The target was a nucleotidyltransferase domain protein.

Target sequence: MQLQADKAKEMKMVSKGAELRAQHADLDRLVVLCQSELSAVQVWLFGSRARGDHHANSDFDILAILPDDAPDAAEDPITVFLLRRRSGLHADLLVARLTDFEGARDTVNTISFIVHREGVRLDV

Starting minibinder sequence: SRAERQALLARRIELAREARPVFRAKRAAYEEAVRRDPDGPETRVAREEYEDVRSFYGAVLRMISLISPAAHRRVMAE

The two are predicted to dock like this:
Amino acid sequence: MQLQADKAKEMKMVSKGAELRAQHADLDRLVVLCQSELSAVQVWLFGSRARGDHHANSDFDILAILPDDAPDAAEDPITVFLLRRRSGLHADLLVARLTDFEGARDTVNTISFIVHREGVRLDV
Amino acid sequence: SRAERQALLARRIELAREARPVFRAKRAAYEEAVRRDPDGPETRVAREEYEDVRSFYGAVLRMISLISPAAHRRVMAE
Repeated sequence: MQLQADKAKEMKMVSKGAELRAQHADLDRLVVLCQSELSAVQVWLFGSRARGDHHANSDFDILAILPDDAPDAAEDPITVFLLRRRSGLHADLLVARLTDFEGARDTVNTISFIVHREGVRLDV
Repeated sequence: SRAERQALLARRIELAREARPVFRAKRAAYEEAVRRDPDGPETRVAREEYEDVRSFYGAVLRMISLISPAAHRRVMAE
């Protein structure tokens, strides 16, 4: 019973991210690019589209979580921006290393705090 | 390392400072184009250019804050 409830909850969370990627081919492309070119271990949606208070033309706010041993080039803002442009998605793409992301989990008013509480996983 | 984080922070600050005057110029050009003809071809081009720079500049600023909120405040005060 508890295992089935846990499974249903997990499916619901993945379904929201999977639904968004199915609805927005450019979002799906961006997630794939983050995984393949940045070795992202998690990809999160945050901001108005994660909260549901967006309008149809709102930008996507995306945070890609990198392994701690990712090369410095993966964090270079020009590299990150050009990757976003290649997807075609109107988005702000940010990156953070896993340790930094987890370390700021409970620091109020950080992006990490917001994402851990209101974010939607796109990589699962 | 500490040296790698410092170099990364310096790179992001440099890019933000370089992007800021371009961001301000593109915003001004977009606002002027809207005043002349909000639905015109000049406004469409100006909007695309403004939104592109705004996206880059905004992302760089937010990535500074991920490393150093204090550095972010300093850059914003400039």

All structures and changes in binding described here were predicted by computation, and none was observed in an experiment.

The first mutant carried E51L in binder helix 2, where Glu51 had no stable contact with the target. The substitution was predicted to enhance affinity. Leu51 lightly touched target His90, and binder Arg62 gained contact with target Ile111. A nonpolar side chain may have suited the histidine ring better than a carboxylate did. This mutant became the parent, the best design so far and the basis for further edits.

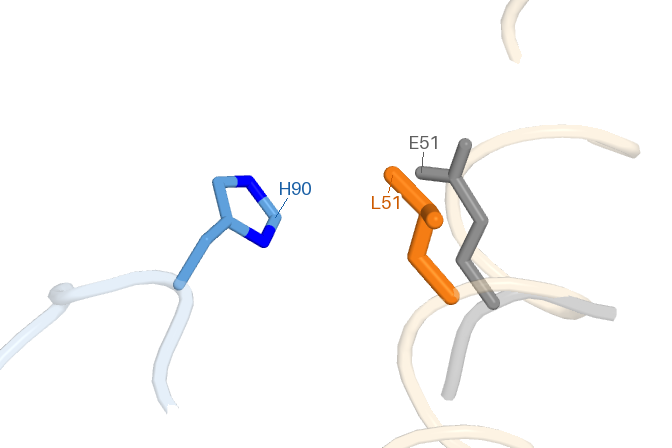
E51L beside target His90, with the old side chain in gray, the new one in orange and the target residue in blue. Only one of the repeated predictions is pictured each time, with dashes for its possible hydrogen bonds; the text follows the consensus of the predictions, so the two can differ.

V60R replaced a helix 2 valine that rested against target Pro77. The mutant's modelled affinity appeared far lower than the parent's. No reliable bound arrangement emerged, possibly because a long, charged side chain could not fit against the nonpolar proline ring.

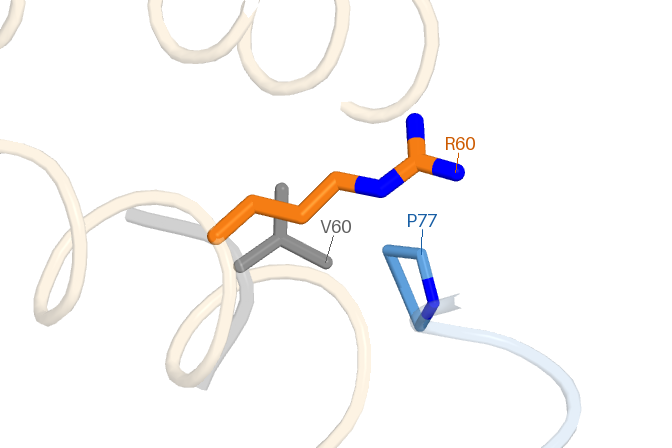
V60R with target Pro77.

F56W enlarged the helix 2 aromatic residue that lay against target Pro77, Ile78 and Phe81. With this edit, the binder was predicted to grip the target far less well. It could not be placed with confidence, so the new contacts were unknown. The indole may have been too bulky for this hydrophobic patch.

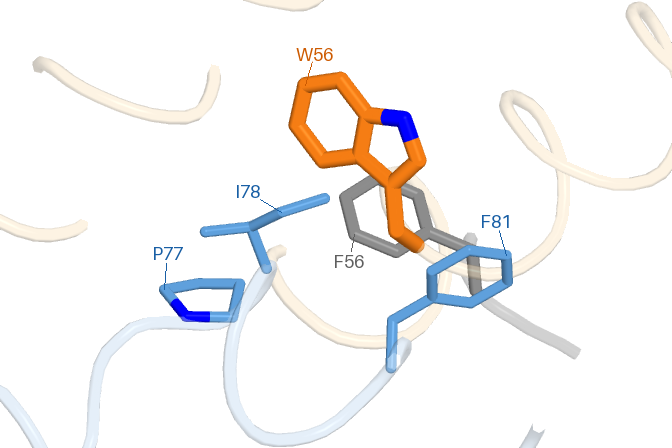
F56W with target Pro77, Ile78 and Phe81.

In helix 1, L15W changed a leucine that also contacted target Pro77. The model expected binding to fall sharply and gave no dependable complex. Tryptophan kept the position hydrophobic, which suggested that its size or shape was the difficulty.

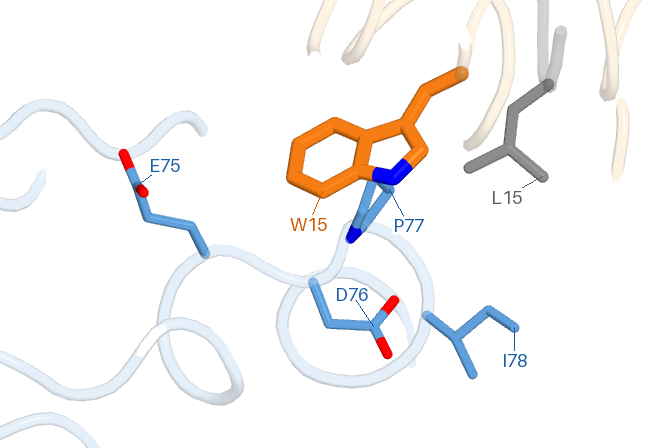
L15W with target Glu75, Asp76, Pro77 and Ile78.

D52F replaced a helix 2 aspartate that lay against target Phe81 and formed salt bridges with target Arg84 and Arg85. The prediction was that this mutant may well bind far less tightly than the parent. Its position on the target was uncertain. A phenyl ring could not pair with the arginines, and any added contact with Phe81 presumably failed to compensate.

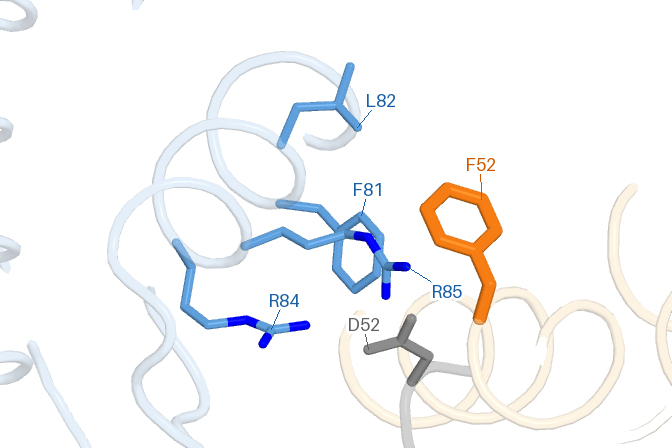
D52F with target Phe81, Leu82, Arg84 and Arg85.

R2E reversed a charge near the start of helix 1, where Arg2 had no lasting target contact. The substitution reduced predicted affinity. Glu2 likewise found no partner, and binder Arg62 lost its contact with target Ile111. Added negative charge may have been unfavorable near a largely acidic site, but no direct contact explained the result.

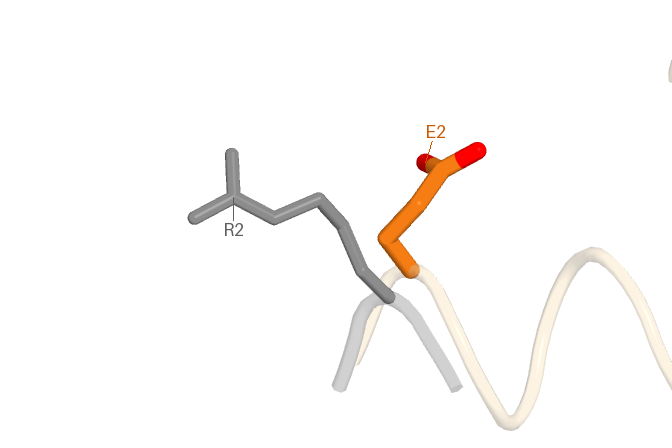
R2E, with no target residue near enough to be drawn.

R11M changed the helix 1 arginine that formed a salt bridge with target Asp76. Compared with the parent, the mutant had far lower computed affinity, and no convincing binding mode was found. Methionine offered length without charge, so the ion pair was probably what mattered.

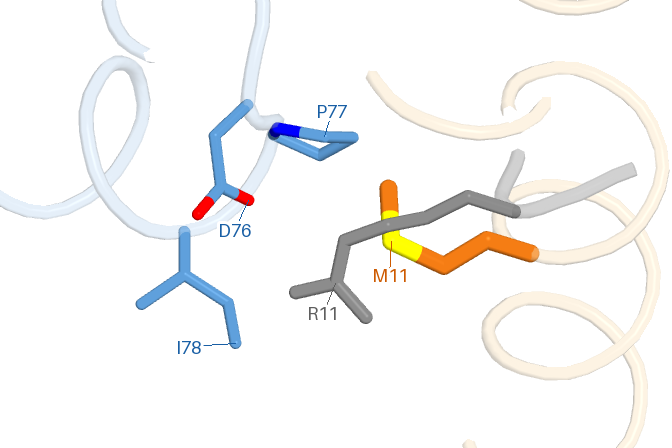
R11M with target Asp76, Pro77 and Ile78.

E48S shortened a helix 2 glutamate that was hydrogen-bonded to target His90 in the parent. With E48S, the binder was expected to hold the target less well. Ser48 made no persistent contact, probably because it could not reach the histidine, and binder Arg62 again lost contact with target Ile111.

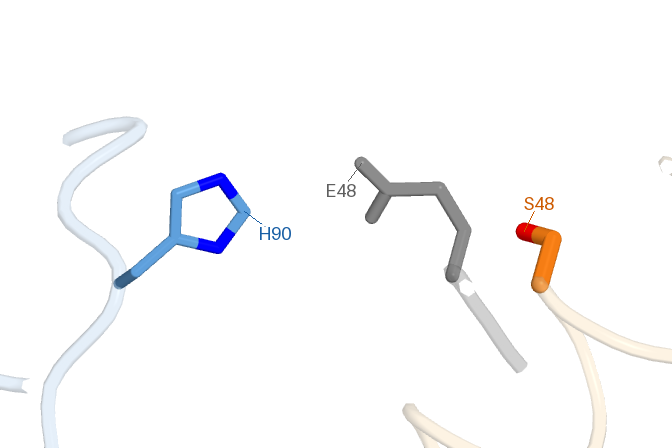
E48S with target His90.

V60I added one carbon to the helix 2 valine that met target Pro77. For this edit, the model expected binding to fall. Ile60 only grazed the proline, and the contact between binder Arg62 and target Ile111 was lost. Together with V60R, this suggested little room for a larger side chain, even a nonpolar one.

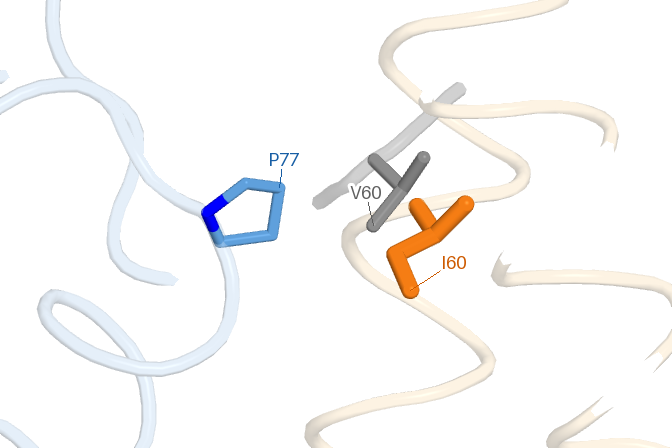
V60I with target Pro77.

V60K put lysine in place of the same valine beside target Pro77. On its own, this edit was predicted to leave the binder far less tightly bound than the parent. As with arginine, the complex was poorly defined. Both charged residues fared worse than isoleucine, consistent with a cost for burying charge in addition to that of extra length.

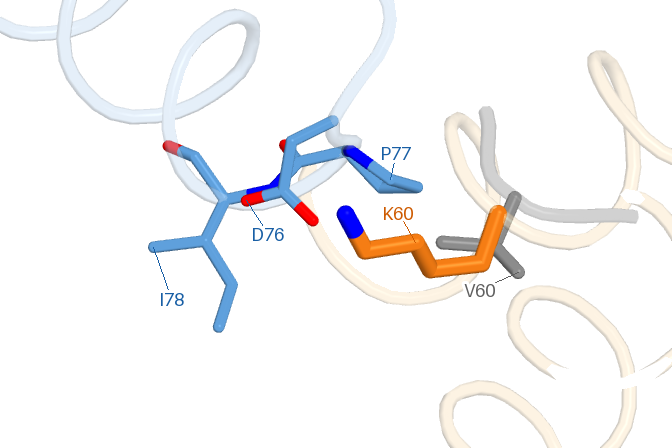
V60K, laid onto the parent's pose, with target Asp76, Pro77 and Ile78.

F56M exchanged the helix 2 ring that contacted target Pro77, Ile78 and Phe81 for a flexible thioether. The substitution greatly reduced predicted affinity, and no trustworthy bound structure was obtained. Methionine was neither bulkier than phenylalanine nor charged, and the cause remained unclear.

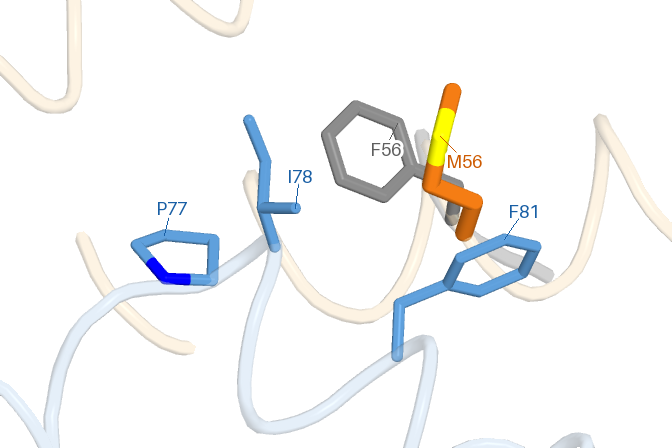
F56M, superimposed on the parent's pose, with target Pro77, Ile78 and Phe81.

E4R reversed the charge of a helix 1 glutamate that had no regular partner on the target. The mutant's modelled affinity appeared far higher than the parent's. Arg4 lay against target Asp72 and formed a salt bridge with it. Binder Arg12 gained a hydrogen bond to the backbone of target Glu75, while binder Ser55 lost one to target Asp92. Replacing an acid with a base probably suited this acidic stretch of the target. The mutant, carrying E51L and E4R, became the parent.

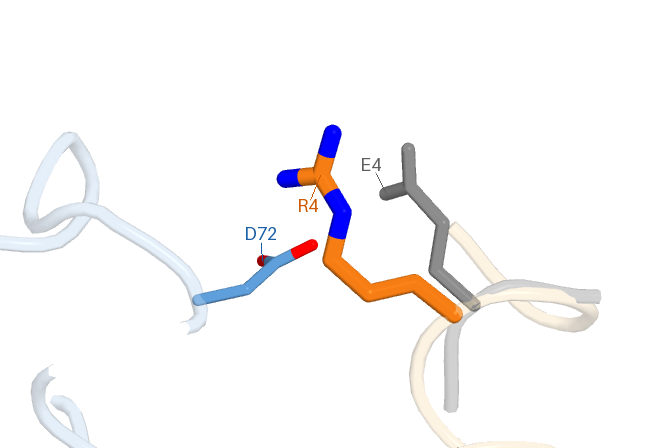
E4R with target Asp72.

A59V enlarged a helix 2 alanine that lightly touched target Asp92, Leu93 and Leu94. With A59V, the binder's predicted grip on the target weakened. Val59 pressed against Asp92, and binder Arg54 lost its salt bridge with target Asp59. The branched side chain may have hindered the helix from seating against the target strand.

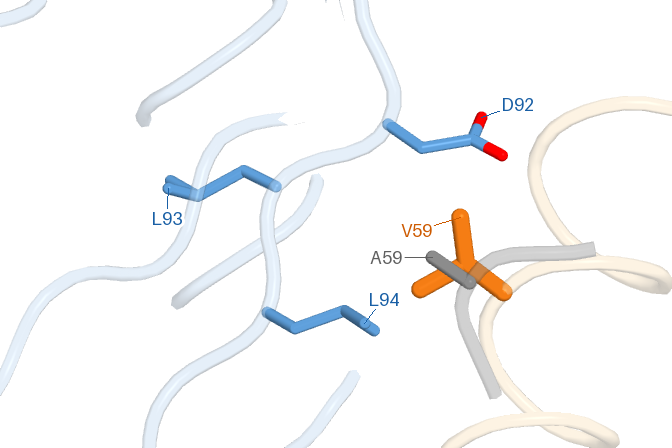
A59V with target Asp92, Leu93 and Leu94.

R62K altered a helix 2 arginine that contacted target Phe46, Leu94 and Ile111 and formed salt bridges with target Asp61 and Asp92. The model expected binding to rise. Lys62 kept these interactions except the one with Phe46, and binder Leu66 gained contact with target Leu94. The slimmer cation may have satisfied the aspartates while letting the helix settle more closely. R62K joined E51L and E4R in the parent.

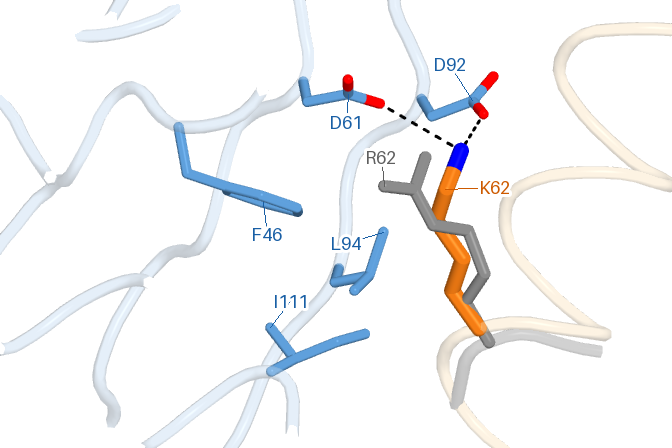
R62K with target Phe46, Asp61, Asp92, Leu94 and Ile111.

R12N replaced a helix 1 arginine that lay against target Pro77 and donated a hydrogen bond to the backbone of target Glu75. The prediction was that this mutant may well bind about as tightly as the parent, which was retained. Asn12 only brushed Pro77. Binder Leu15, Val60 and Lys62 lost contact with target Ile78, Pro77 and Ile111, respectively, whereas binder Arg11 gained contact with target Pro77 and binder Met63 with target Val95. The gains may have offset the losses.

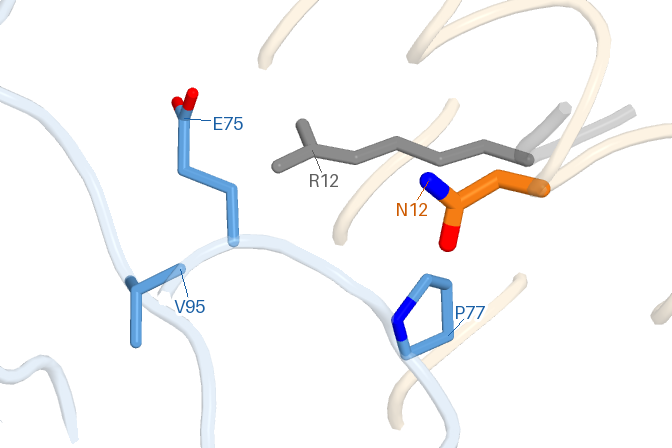
R12N with target Glu75, Pro77 and Val95.

F56H introduced a smaller, more polar ring where Phe56 of helix 2 met target Pro77, Ile78 and Phe81. The substitution was roughly neutral for predicted affinity and was not kept. His56 contacted only Phe81, implying that this parent did not depend on the position reaching Pro77 and Ile78.

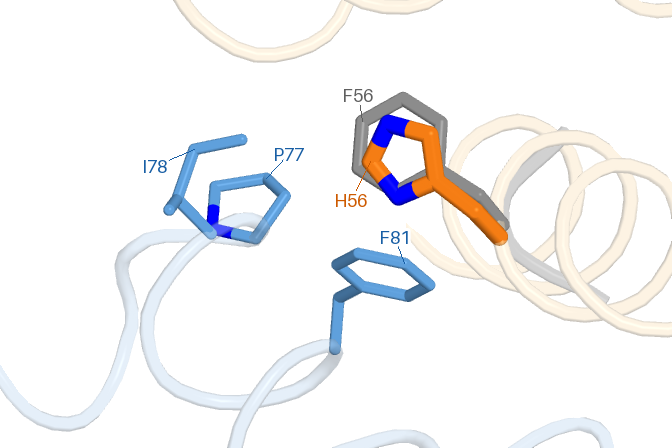
F56H with target Pro77, Ile78 and Phe81.

R54Y replaced the helix 2 arginine that formed a salt bridge with target Asp59. The mutant's computed affinity appeared lower than the parent's. Tyr54 made only marginal contact with the aspartate, and loss of the charge pair was the likely cause.

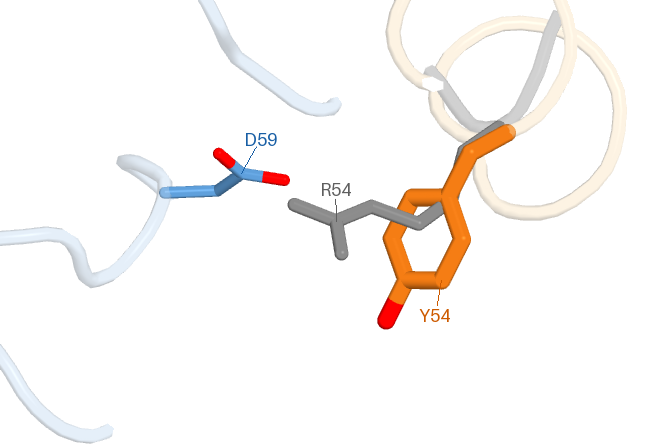
R54Y with target Asp59.

F56G removed the helix 2 side chain that covered target Pro77, Ile78 and Phe81. With F56G, the binder was predicted to grip the target about as well as before, and the parent was retained. Gly56 scarcely reached Phe81, so the ring appeared dispensable in this parent. The tryptophan and methionine mutants had lacked E4R and R62K, which may have made the interface more tolerant, but no edit at this position was tested in both backgrounds.

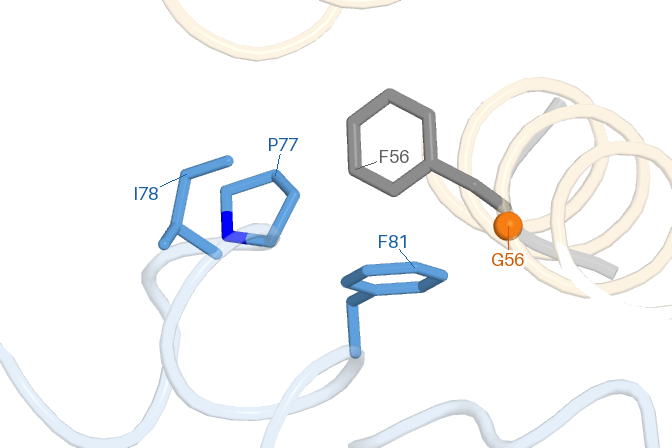
F56G with target Pro77, Ile78 and Phe81.

The best design overall carried E4R, E51L and R62K. It was predicted to bind far better than the starting design, and its interface was modelled with confidence.

Final sequence: SRARRQALLARRIELAREARPVFRAKRAAYEEAVRRDPDGPETRVAREEYLDVRSFYGAVLKMISLISPAAHRRVMAE

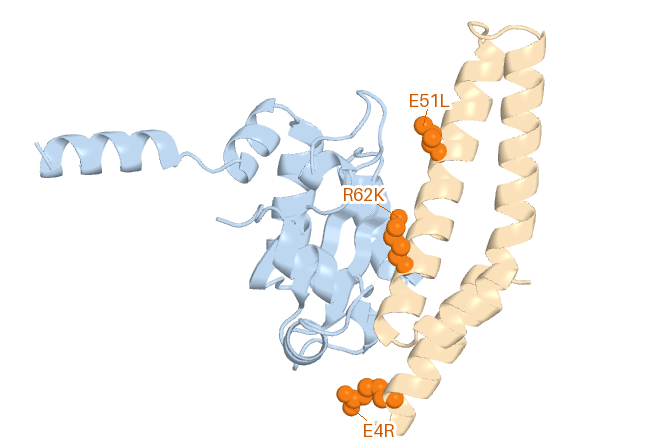
The final complex, with the target in pale blue, the binder in pale orange and the side chains that differ from the start as orange spheres.

The predictions favored a binder that met the target's charges with opposite ones. Binder Arg11, Arg54 and Asp52 paired with target Asp76, Asp59 and the neighboring Arg84 and Arg85, respectively, and an uncharged replacement at each lowered predicted affinity. Lysine was preferred to arginine at binder position 62, facing target Asp61 and Asp92. Arginine was strongly preferred to glutamate at binder position 4, although in the final model it lay near the like-charged target Arg97 and no longer bridged to Asp72, leaving the mechanism uncertain. Binder Arg5 paired with target Asp100 but was not varied.

Between these charges, the predictions favored nonpolar side chains of modest size: binder Leu15 and Val60 around target Pro77, binder Ala59 against the strand bearing target Asp92, and binder Leu51 beside target His90, where Glu48 of the binder was also preferred to serine. Binder Met63 and Leu66 added untested hydrophobic contacts around target Leu94. Binder positions 12 and 56 tolerated smaller residues once E4R and R62K were present. The predictions argued against tryptophan at binder positions 15 and 56, methionine at 56, extra bulk at 59 or 60, positive charge at 60, and glutamate at 2 or 4.